# Side-chain requirements of a nanobody directed at a streptococcal bacteriocin

The target is a Streptococcus bacteriocin of the lactococcin 972 family.

Target sequence: MAVWVDGGQWNYGVGWSGNFGYSDYLHSTRSHTATVKDGNKFSKDRAEAEAWARASIFKFPPTGMEYFYGF

Starting nanobody, numbered sequentially rather than by an antibody scheme: QVQLVESGGGLVQPGGSLRLSCAASGFTLGDYLMTWVRQAPGKGPEWIAVILDDGTYYRTDSTKGRFTISRDNAKNTLYLQMTSLKPEDTALYYCAKANGHDRDDYYRGPGTQVTVSS

Predicted complex (target, then binder):
């Protein structure tokens, strides 16, 4: 998925290789985060304005993950 | 040199069926994870299905079981059987080969266009 939300670009879903979920968020003016969650496990990244926050989890099957962005 | 070439796209009416093909060269298709991914105009890419080297496959819930990935190892070819096609399935469809655990390390073809319109 690729959506413009809360003043930033959010890209998320299952990756091209079919073996990971990702969440990427870019915001031009605010510090921000991206998160992938798989049950009790998560991957989170924080970035400053104008940089991508990029989180991913490698998993089979690549289903059942949850994706978030934040500040 | 690794190459993937998709074919079998075209114009189809809602409710129709298509079988997409992906001819692989430069590697043995059955030894790798292979995927189908689609991208509608102005949208981000959407993963559809993956097939493993042992033939086990998984597919996205968003297509409600209408699309099935398969392969023919003798022809080194990957397939996507599409049924009950809807206008929202209109997209450029790609096959892809995973190379490892780096999220950017994959090969894909140029894609084949599927257009679902009455």
């Amino acid at each position: 998925m690729a959506v413009w939300v809360d003043g930033g670009q959010w890209n998320y879903g299952v990756g091209w290789s079919g073996n990971f979920g990702y969440s990427d968020y870019l915001h031009s003016t605010r510090s921000h985060t991206a998160t992938v969650k798989d049950g009790n496990k998560f991957s989170k990244d924080r970035a400053e304005a104008e940089a991508w926050a990029r989180a991913s989890i490698f998993k089979f099957p690549p289903t059942g993950m949850e994706y978030f962005y934040g500040f | 040199q690794v190459q993937l070439v998709e074919s079998g796209g075209g114009l189809v009416q809602p409710g129709g069926s298509l079988r997409l093909s992906c001819a692989a060269s430069g590697f043995t298709l059955g030894d790798y994870l292979m995927t189908w991914v689609r991208q509608a105009p102005g949208k981000g890419p959407e993963w559809i299905a993956v097939i493993l080297d042992d033939g086990t496959y998984y597919r996205t819930d968003s297509t409600k079981g209408r699309f099935t990935i398969s392969r023919d190892n003798a022809k080194n070819t990957l397939y996507l059987q599409m049924t009950s096609l809807k206008p929202e399935d209109t997209a450029l469809y790609y096959c892809a080969k995973a190379n490892g655990h780096d999220r950017d390390d994959y090969y894909r073809g140029p894609g084949t266009q599927v257009t679902v319109s009455s």

All structures and binding outcomes here are computed predictions of the interface, without experimental support.

## Outlying contacts of CDR3 and CDR2

The first mutant carries asparagine in place of Tyr106, a binder CDR3 residue that rests against target Trp16. The edit is predicted to be unfavorable for binding relative to the starting design, which serves as the reference until a mutant surpasses it. Asn106 still meets Trp16 and new contacts form elsewhere, but binder Thr35 loses its hydrogen bond to the Trp16 backbone. A small amide probably covers the indole less well than an aromatic ring does.

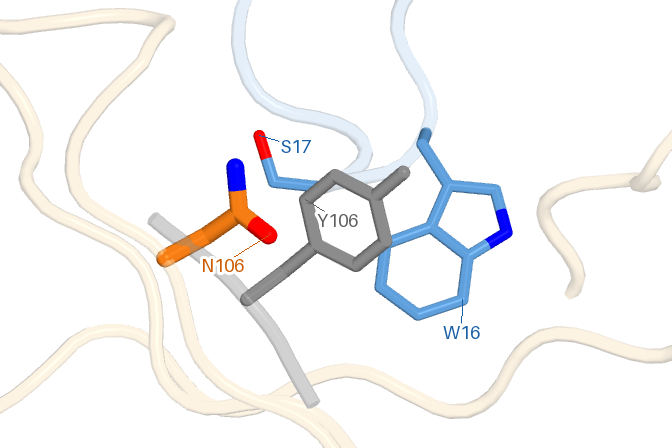
Asparagine (orange) in place of binder Tyr106 (gray), with target Trp16 and Ser17 in blue. In every panel, a dashed line is a polar contact in that particular model; a bond that most other predictions lack is treated as absent in the text.

The next edit puts tyrosine in place of binder Arg103, which lies against target Phe20 and Tyr22 and forms a salt bridge with Asp24, despite the nearby positive charge of target Arg54. When it is introduced into the reference, predicted binding is greatly weakened. The mutant has no reliable modelled position on the target, plausibly because a neutral ring cannot replace the charge pair.

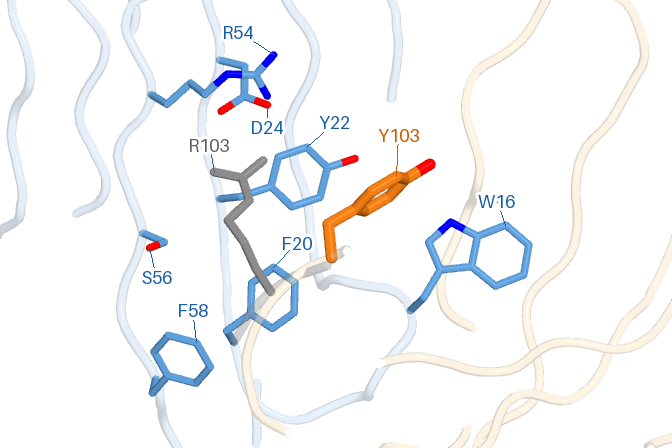
Tyrosine in place of Arg103, overlaid near target Phe20, Tyr22 and Asp24.

Methionine in place of Leu52 is combined with aspartate in place of Ala98, changing the binder residues that touch target Phe60 and Ser17, respectively: computed binding deteriorates sharply versus the reference. The arrangement of the complex becomes uncertain. Burying a carboxylate beside Ser17 may be costly, although the two edits cannot be separated.

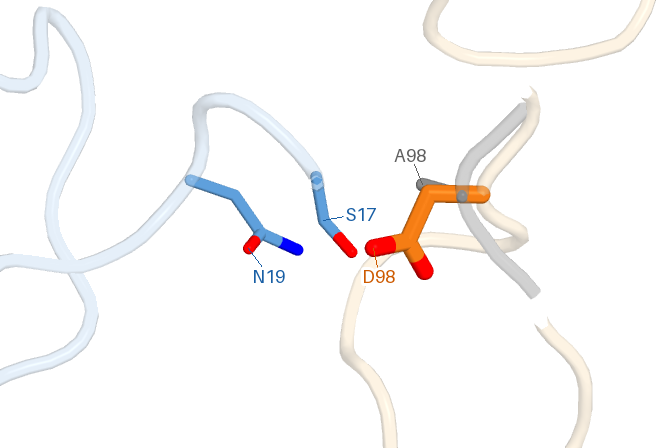
Aspartate in place of Ala98, overlaid near target Ser17 and Asn19.

Valine in place of Tyr58, a binder CDR2 residue lying on target Pro61, is predicted to be strongly unfavorable for binding. No dependable binding mode emerges. Aromatic rings stack well on proline, and valine is probably too short to do the same job.

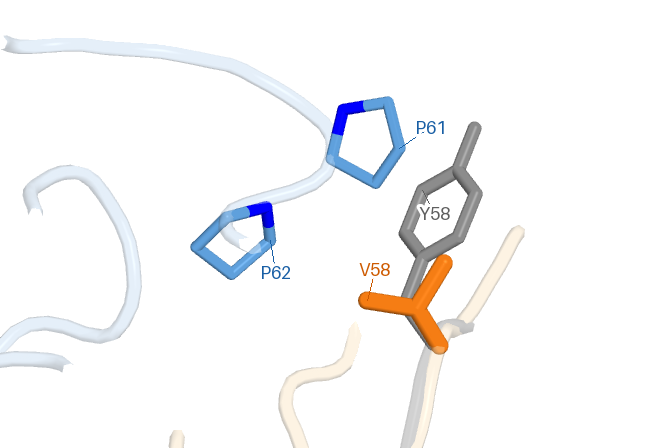
Valine in place of Tyr58, overlaid near target Pro61 and Pro62.

## The target loops around Asn19 and Pro61

One CDR3 mutant has arginine in place of Gly100 and glycine in place of Asp102, where the original residues only graze target Asn19 and Phe58, respectively. When the pair enters the reference, predicted binding is improved, and both edits are carried forward. Binder Arg100 makes a backbone hydrogen bond with Asn19, and binder Trp47 gains contact with target Gly18. Replacing the flexible Gly100 may steady the loop, though neither edit is tested alone.

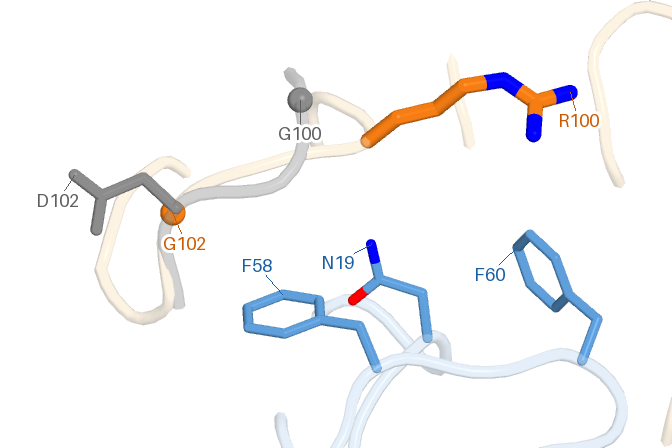
Arginine in place of Gly100 and glycine in place of Asp102, with target Asn19, Phe58 and Phe60.

Isoleucine in place of Arg100 then alters the residue bonded to target Asn19: modelled binding deteriorates markedly versus the new reference. Ile100 keeps no consistent contact with the target. Although the lost bond involves the backbone, a β-branched side chain may disfavor the loop shape that allows it.

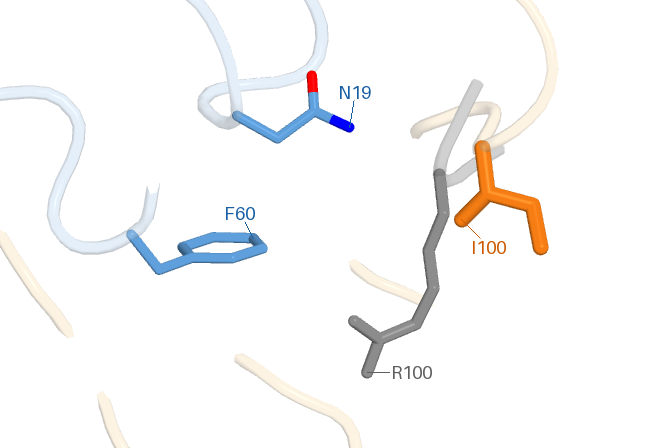
Isoleucine in place of Arg100, with target Asn19 and Phe60.

Isoleucine in place of binder Tyr58, whose ring now spans target Phe60, Pro61 and Pro62, is computed to be highly unfavorable for binding. The nanobody cannot be placed with confidence. Together with the valine result, this suggests that hydrophobicity without a broad, flat face is insufficient here.

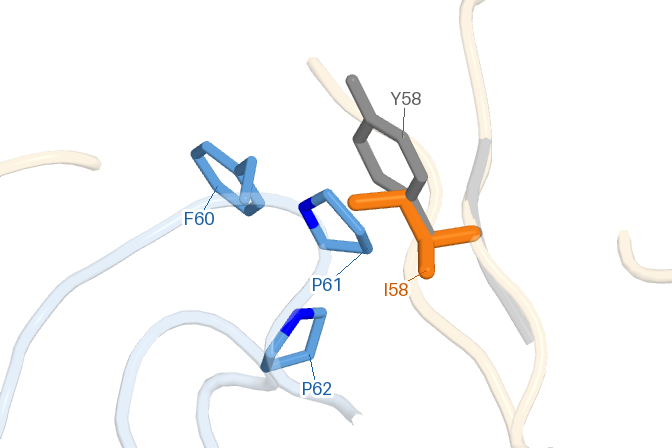
Isoleucine in place of Tyr58, overlaid near target Phe60, Pro61 and Pro62.

Histidine in place of Tyr58 presents a different ring to the same target patch. With this edit in the reference, predicted binding is again much weaker. His58 still reaches target Phe60 and Pro61 but loses Pro62. A flat ring seems to preserve the placement, while the smaller, more polar imidazole probably covers the patch poorly.

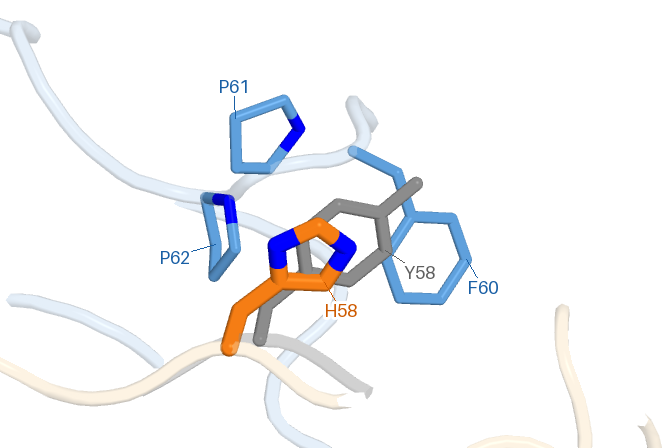
Histidine in place of Tyr58, with target Phe60, Pro61 and Pro62.

Glycine in place of binder Ala98 trims a residue that sits against target Ser17: predicted binding improves over the reference, and the edit is retained. Gly98 itself hardly touches Ser17, but binder Asn99 gains backbone hydrogen bonds to target Ser17 and Asn19, and binder Ala96 meets target Trp16. Removing the methyl group likely gives CDR3 the room or flexibility to settle along the target loop.

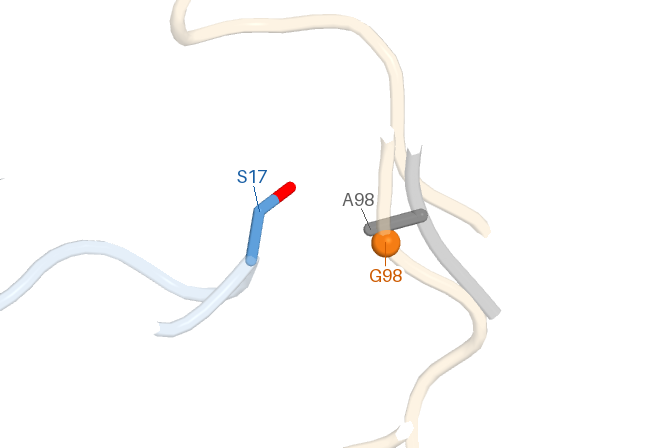
Glycine in place of Ala98, with target Ser17.

## The target's Phe60 patch and Asp24 strand

Aspartate in place of Leu33 accompanies leucine in place of Arg103. In the reference, Leu33 of CDR1 contacts target Asn19 and Phe60, while Arg103 pairs with target Asp24. The combination is predicted to be very unfavorable for binding, and yields no trustworthy complex. Either a charge beside Phe60 or the missing salt bridge could be responsible.

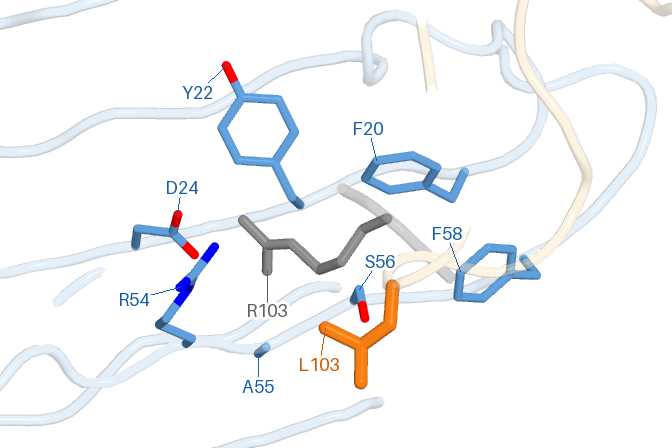
Leucine in place of Arg103, overlaid near target Phe20, Tyr22 and Asp24.

Another mutant has aspartate in place of Gly98, which skims target Ser17, and glutamate in place of Arg100, the backbone partner of target Asn19. When both are introduced, computed binding is severely weakened, and the binding mode is left unresolved. Aspartate may crowd the close approach that glycine permits, and the added negative charge may disturb a loop already rich in aspartates.

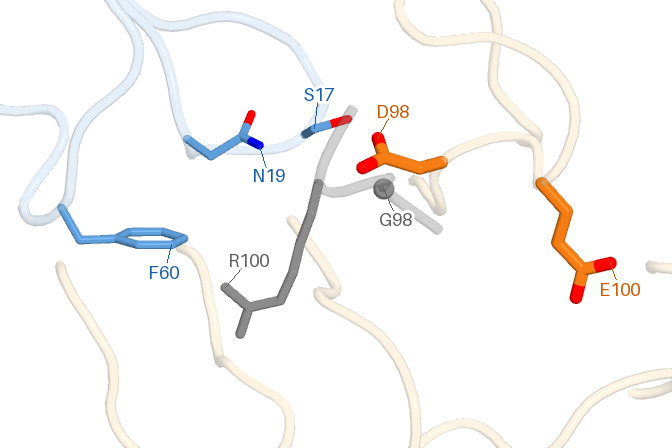
Aspartate in place of Gly98 and glutamate in place of Arg100, overlaid near target Ser17, Asn19 and Phe60.

Glutamine in place of binder Leu33 changes only the side chain lying against target Asn19 and Phe60: predicted binding falls far below that of the reference. No orientation on the target is well supported. Since even an uncharged polar residue is poorly tolerated, Phe60 probably needs a nonpolar neighbor at this position.

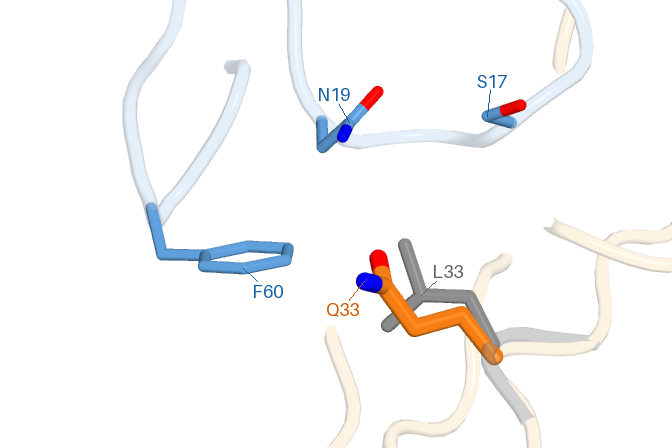
Glutamine in place of Leu33, overlaid near target Ser17, Asn19 and Phe60.

Tryptophan in place of Leu52, which touches target Phe60, is paired with lysine in place of Arg103, which engages target Phe20, Tyr22 and Asp24. Together they are expected to be strongly unfavorable for binding, and the new contacts cannot be assigned. Tryptophan may be too bulky, while lysine keeps the charge but lacks the flat guanidinium group that suits aromatic neighbors. The share of each edit is unknown.

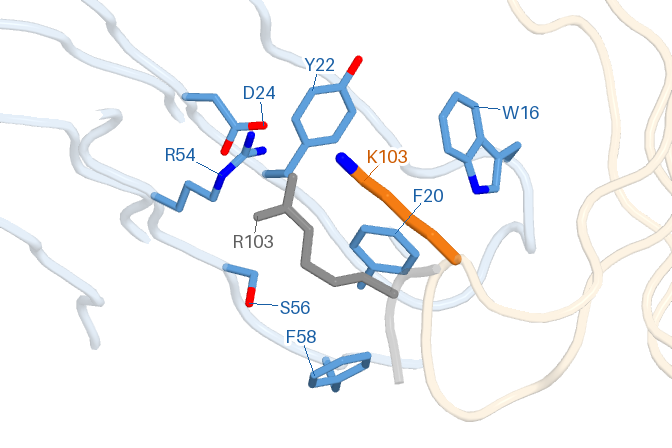
Lysine in place of Arg103, with target Phe20, Tyr22 and Asp24.

Leucine in place of Arg103 recurs alongside phenylalanine in place of Tyr106, affecting the binder's contacts around target Asp24 and Trp16. Once these edits are made in the reference, predicted binding is greatly reduced, with no well-defined complex. Phenylalanine retains an aromatic ring, so the loss of arginine is the likelier cause, although a role for the tyrosine hydroxyl is not excluded.

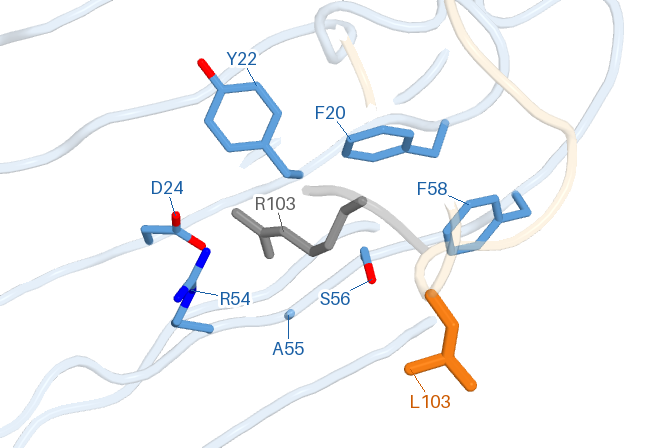
Leucine in place of Arg103, overlaid near target Phe20, Tyr22, Asp24 and Arg54.

In CDR2, phenylalanine in place of Tyr58 and leucine in place of Arg59 alter the ring covering target Phe60 to Pro62 and a neighbor that brushes target Thr63: modelled binding deteriorates steeply versus the reference. The nanobody's placement is unreliable. The reference contacts do not readily explain so large a loss, which could reflect the missing hydroxyl or a structural role for Arg59.

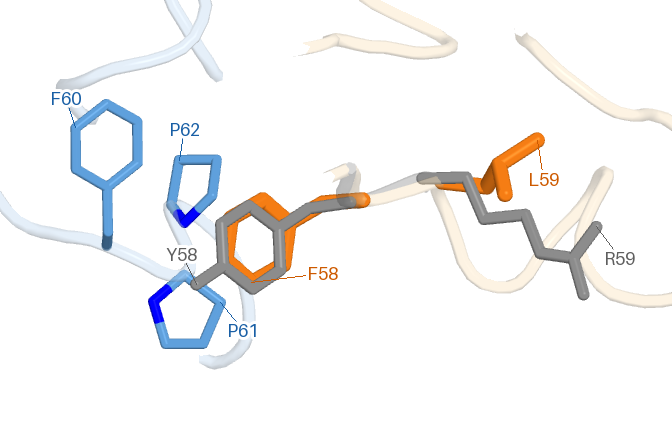
Phenylalanine in place of Tyr58 and leucine in place of Arg59, overlaid near target Phe60, Pro61 and Pro62.

Glycine in place of Arg100 and proline in place of Arg103 change the CDR3 residues bonded to target Asn19 and Asp24. This pair is predicted to be highly unfavorable for binding, and no clear binding geometry results. Proline removes the salt bridge and may distort the loop, while glycine may loosen it near Asn19.

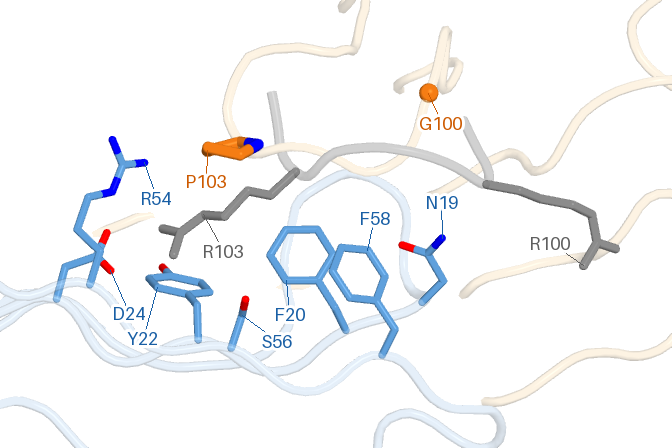
Glycine in place of Arg100 and proline in place of Arg103, overlaid near target Asn19, Tyr22 and Asp24.

## CDR1 and CDR3 around target Ser17

Tyrosine in place of Thr35 comes with histidine in place of Arg100. Binder Thr35 hydrogen bonds to the backbone of target Trp16 and touches Ser17, while Arg100 bonds to target Asn19. When both edits are introduced, computed binding is much weakened, and the complex is too uncertain to interpret. Tyrosine probably overfills the space that threonine occupies, though histidine may also contribute.

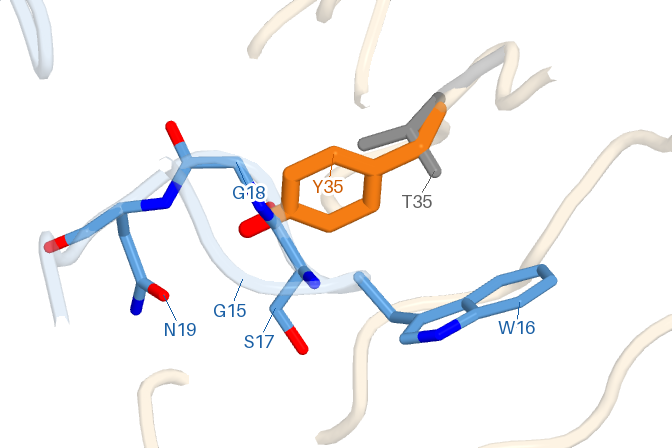
Tyrosine in place of Thr35, overlaid near target Trp16, Ser17 and Gly18.

Aspartate in place of Gly102 restores a starting residue, and arginine in place of Asp105 reverses a charge, at binder positions that lightly touch target Phe58 and Ser17, respectively: predicted binding improves over the reference. Both edits are kept. The new residues remain just as marginal to the interface, so their contacts do not explain the gain. Redistributing charge within CDR3 may favor its bound shape.

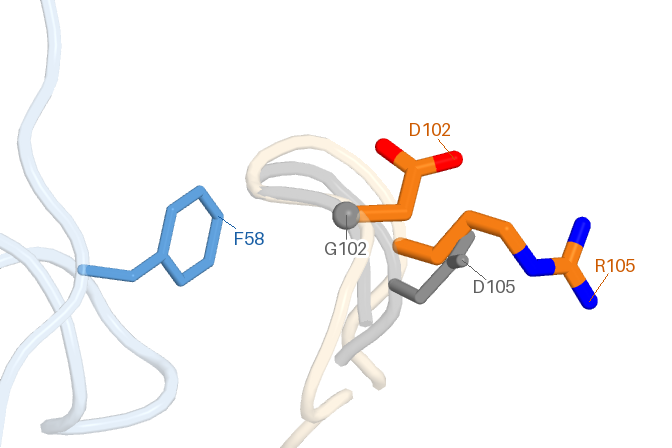
Aspartate in place of Gly102 and arginine in place of Asp105, with target Phe58.

Histidine in place of binder Thr35, which adjoins target Ser17 and bonds to the Trp16 backbone, is predicted to be strongly unfavorable for binding. His35 gives up both contacts and lies against target Gly18 instead. Some contacts appear elsewhere, but binder Leu33 leaves target Asn19, binder Val50 leaves Gly18, and binder Asn99 loses its bond to Ser17. The larger side chain appears to shift the nanobody along the target loop.

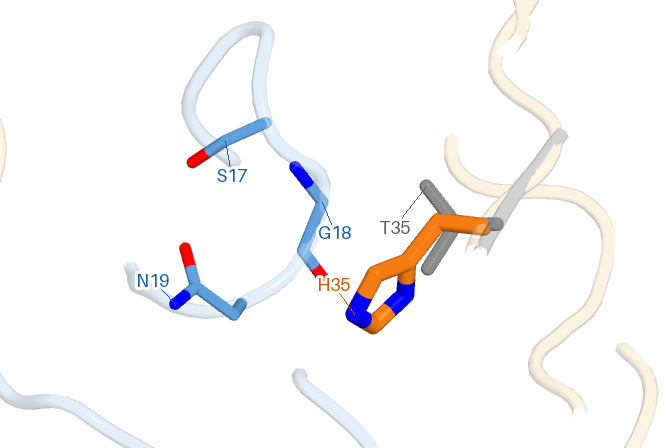
Histidine in place of Thr35, with the earlier binder overlaid near target Ser17, Gly18 and Asn19.

## The interface as a whole

The best design overall is the mutant that restores Asp102 and introduces Arg105, and its predicted binding is far better than that of the start. Its net edits are glycine in place of Ala98, arginine in place of Gly100 and arginine in place of Asp105, and its interface is modelled with confidence.

Final sequence: QVQLVESGGGLVQPGGSLRLSCAASGFTLGDYLMTWVRQAPGKGPEWIAVILDDGTYYRTDSTKGRFTISRDNAKNTLYLQMTSLKPEDTALYYCAKGNRHDRDRYYRGPGTQVTVSS

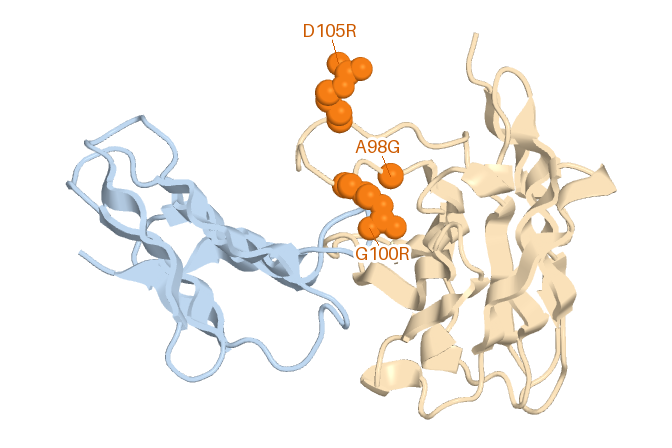
The final complex, with the target pale blue, the binder pale orange and the side chains that differ from the start as orange spheres.

The predictions favor a binder that fits closely around the target loop from Trp16 to Asn19. Binder framework residues Val37, Pro45, Tyr94 and Arg108 surround Trp16 together with Tyr106, where the aromatic ring is preferred to a small amide. Binder position 35 suits a small hydrogen-bonding residue such as threonine. Gly98 and Arg100 appear to help CDR3 make backbone hydrogen bonds with target Ser17 and Asn19.

Against target Phe60 to Pro62, the models favor nonpolar and aromatic surfaces, supplied by binder Leu33, Trp47, Leu52 and Tyr58. On the target strands they favor binder Arg103, which combines contact with Phe20 and Tyr22 and a salt bridge to Asp24, while binder Asp104 pairs with target Arg54.

The computed results argue against polar residues at binder position 33, bulky rings at 35, smaller or aliphatic replacements for Tyr58, isoleucine at 100 and any tested replacement of Arg103. Aspartate at 98 and substitutions of Leu52 are also suspect, though seen only in paired edits. What the predictions reward is keeping these anchoring side chains while adjusting CDR3 residues around them.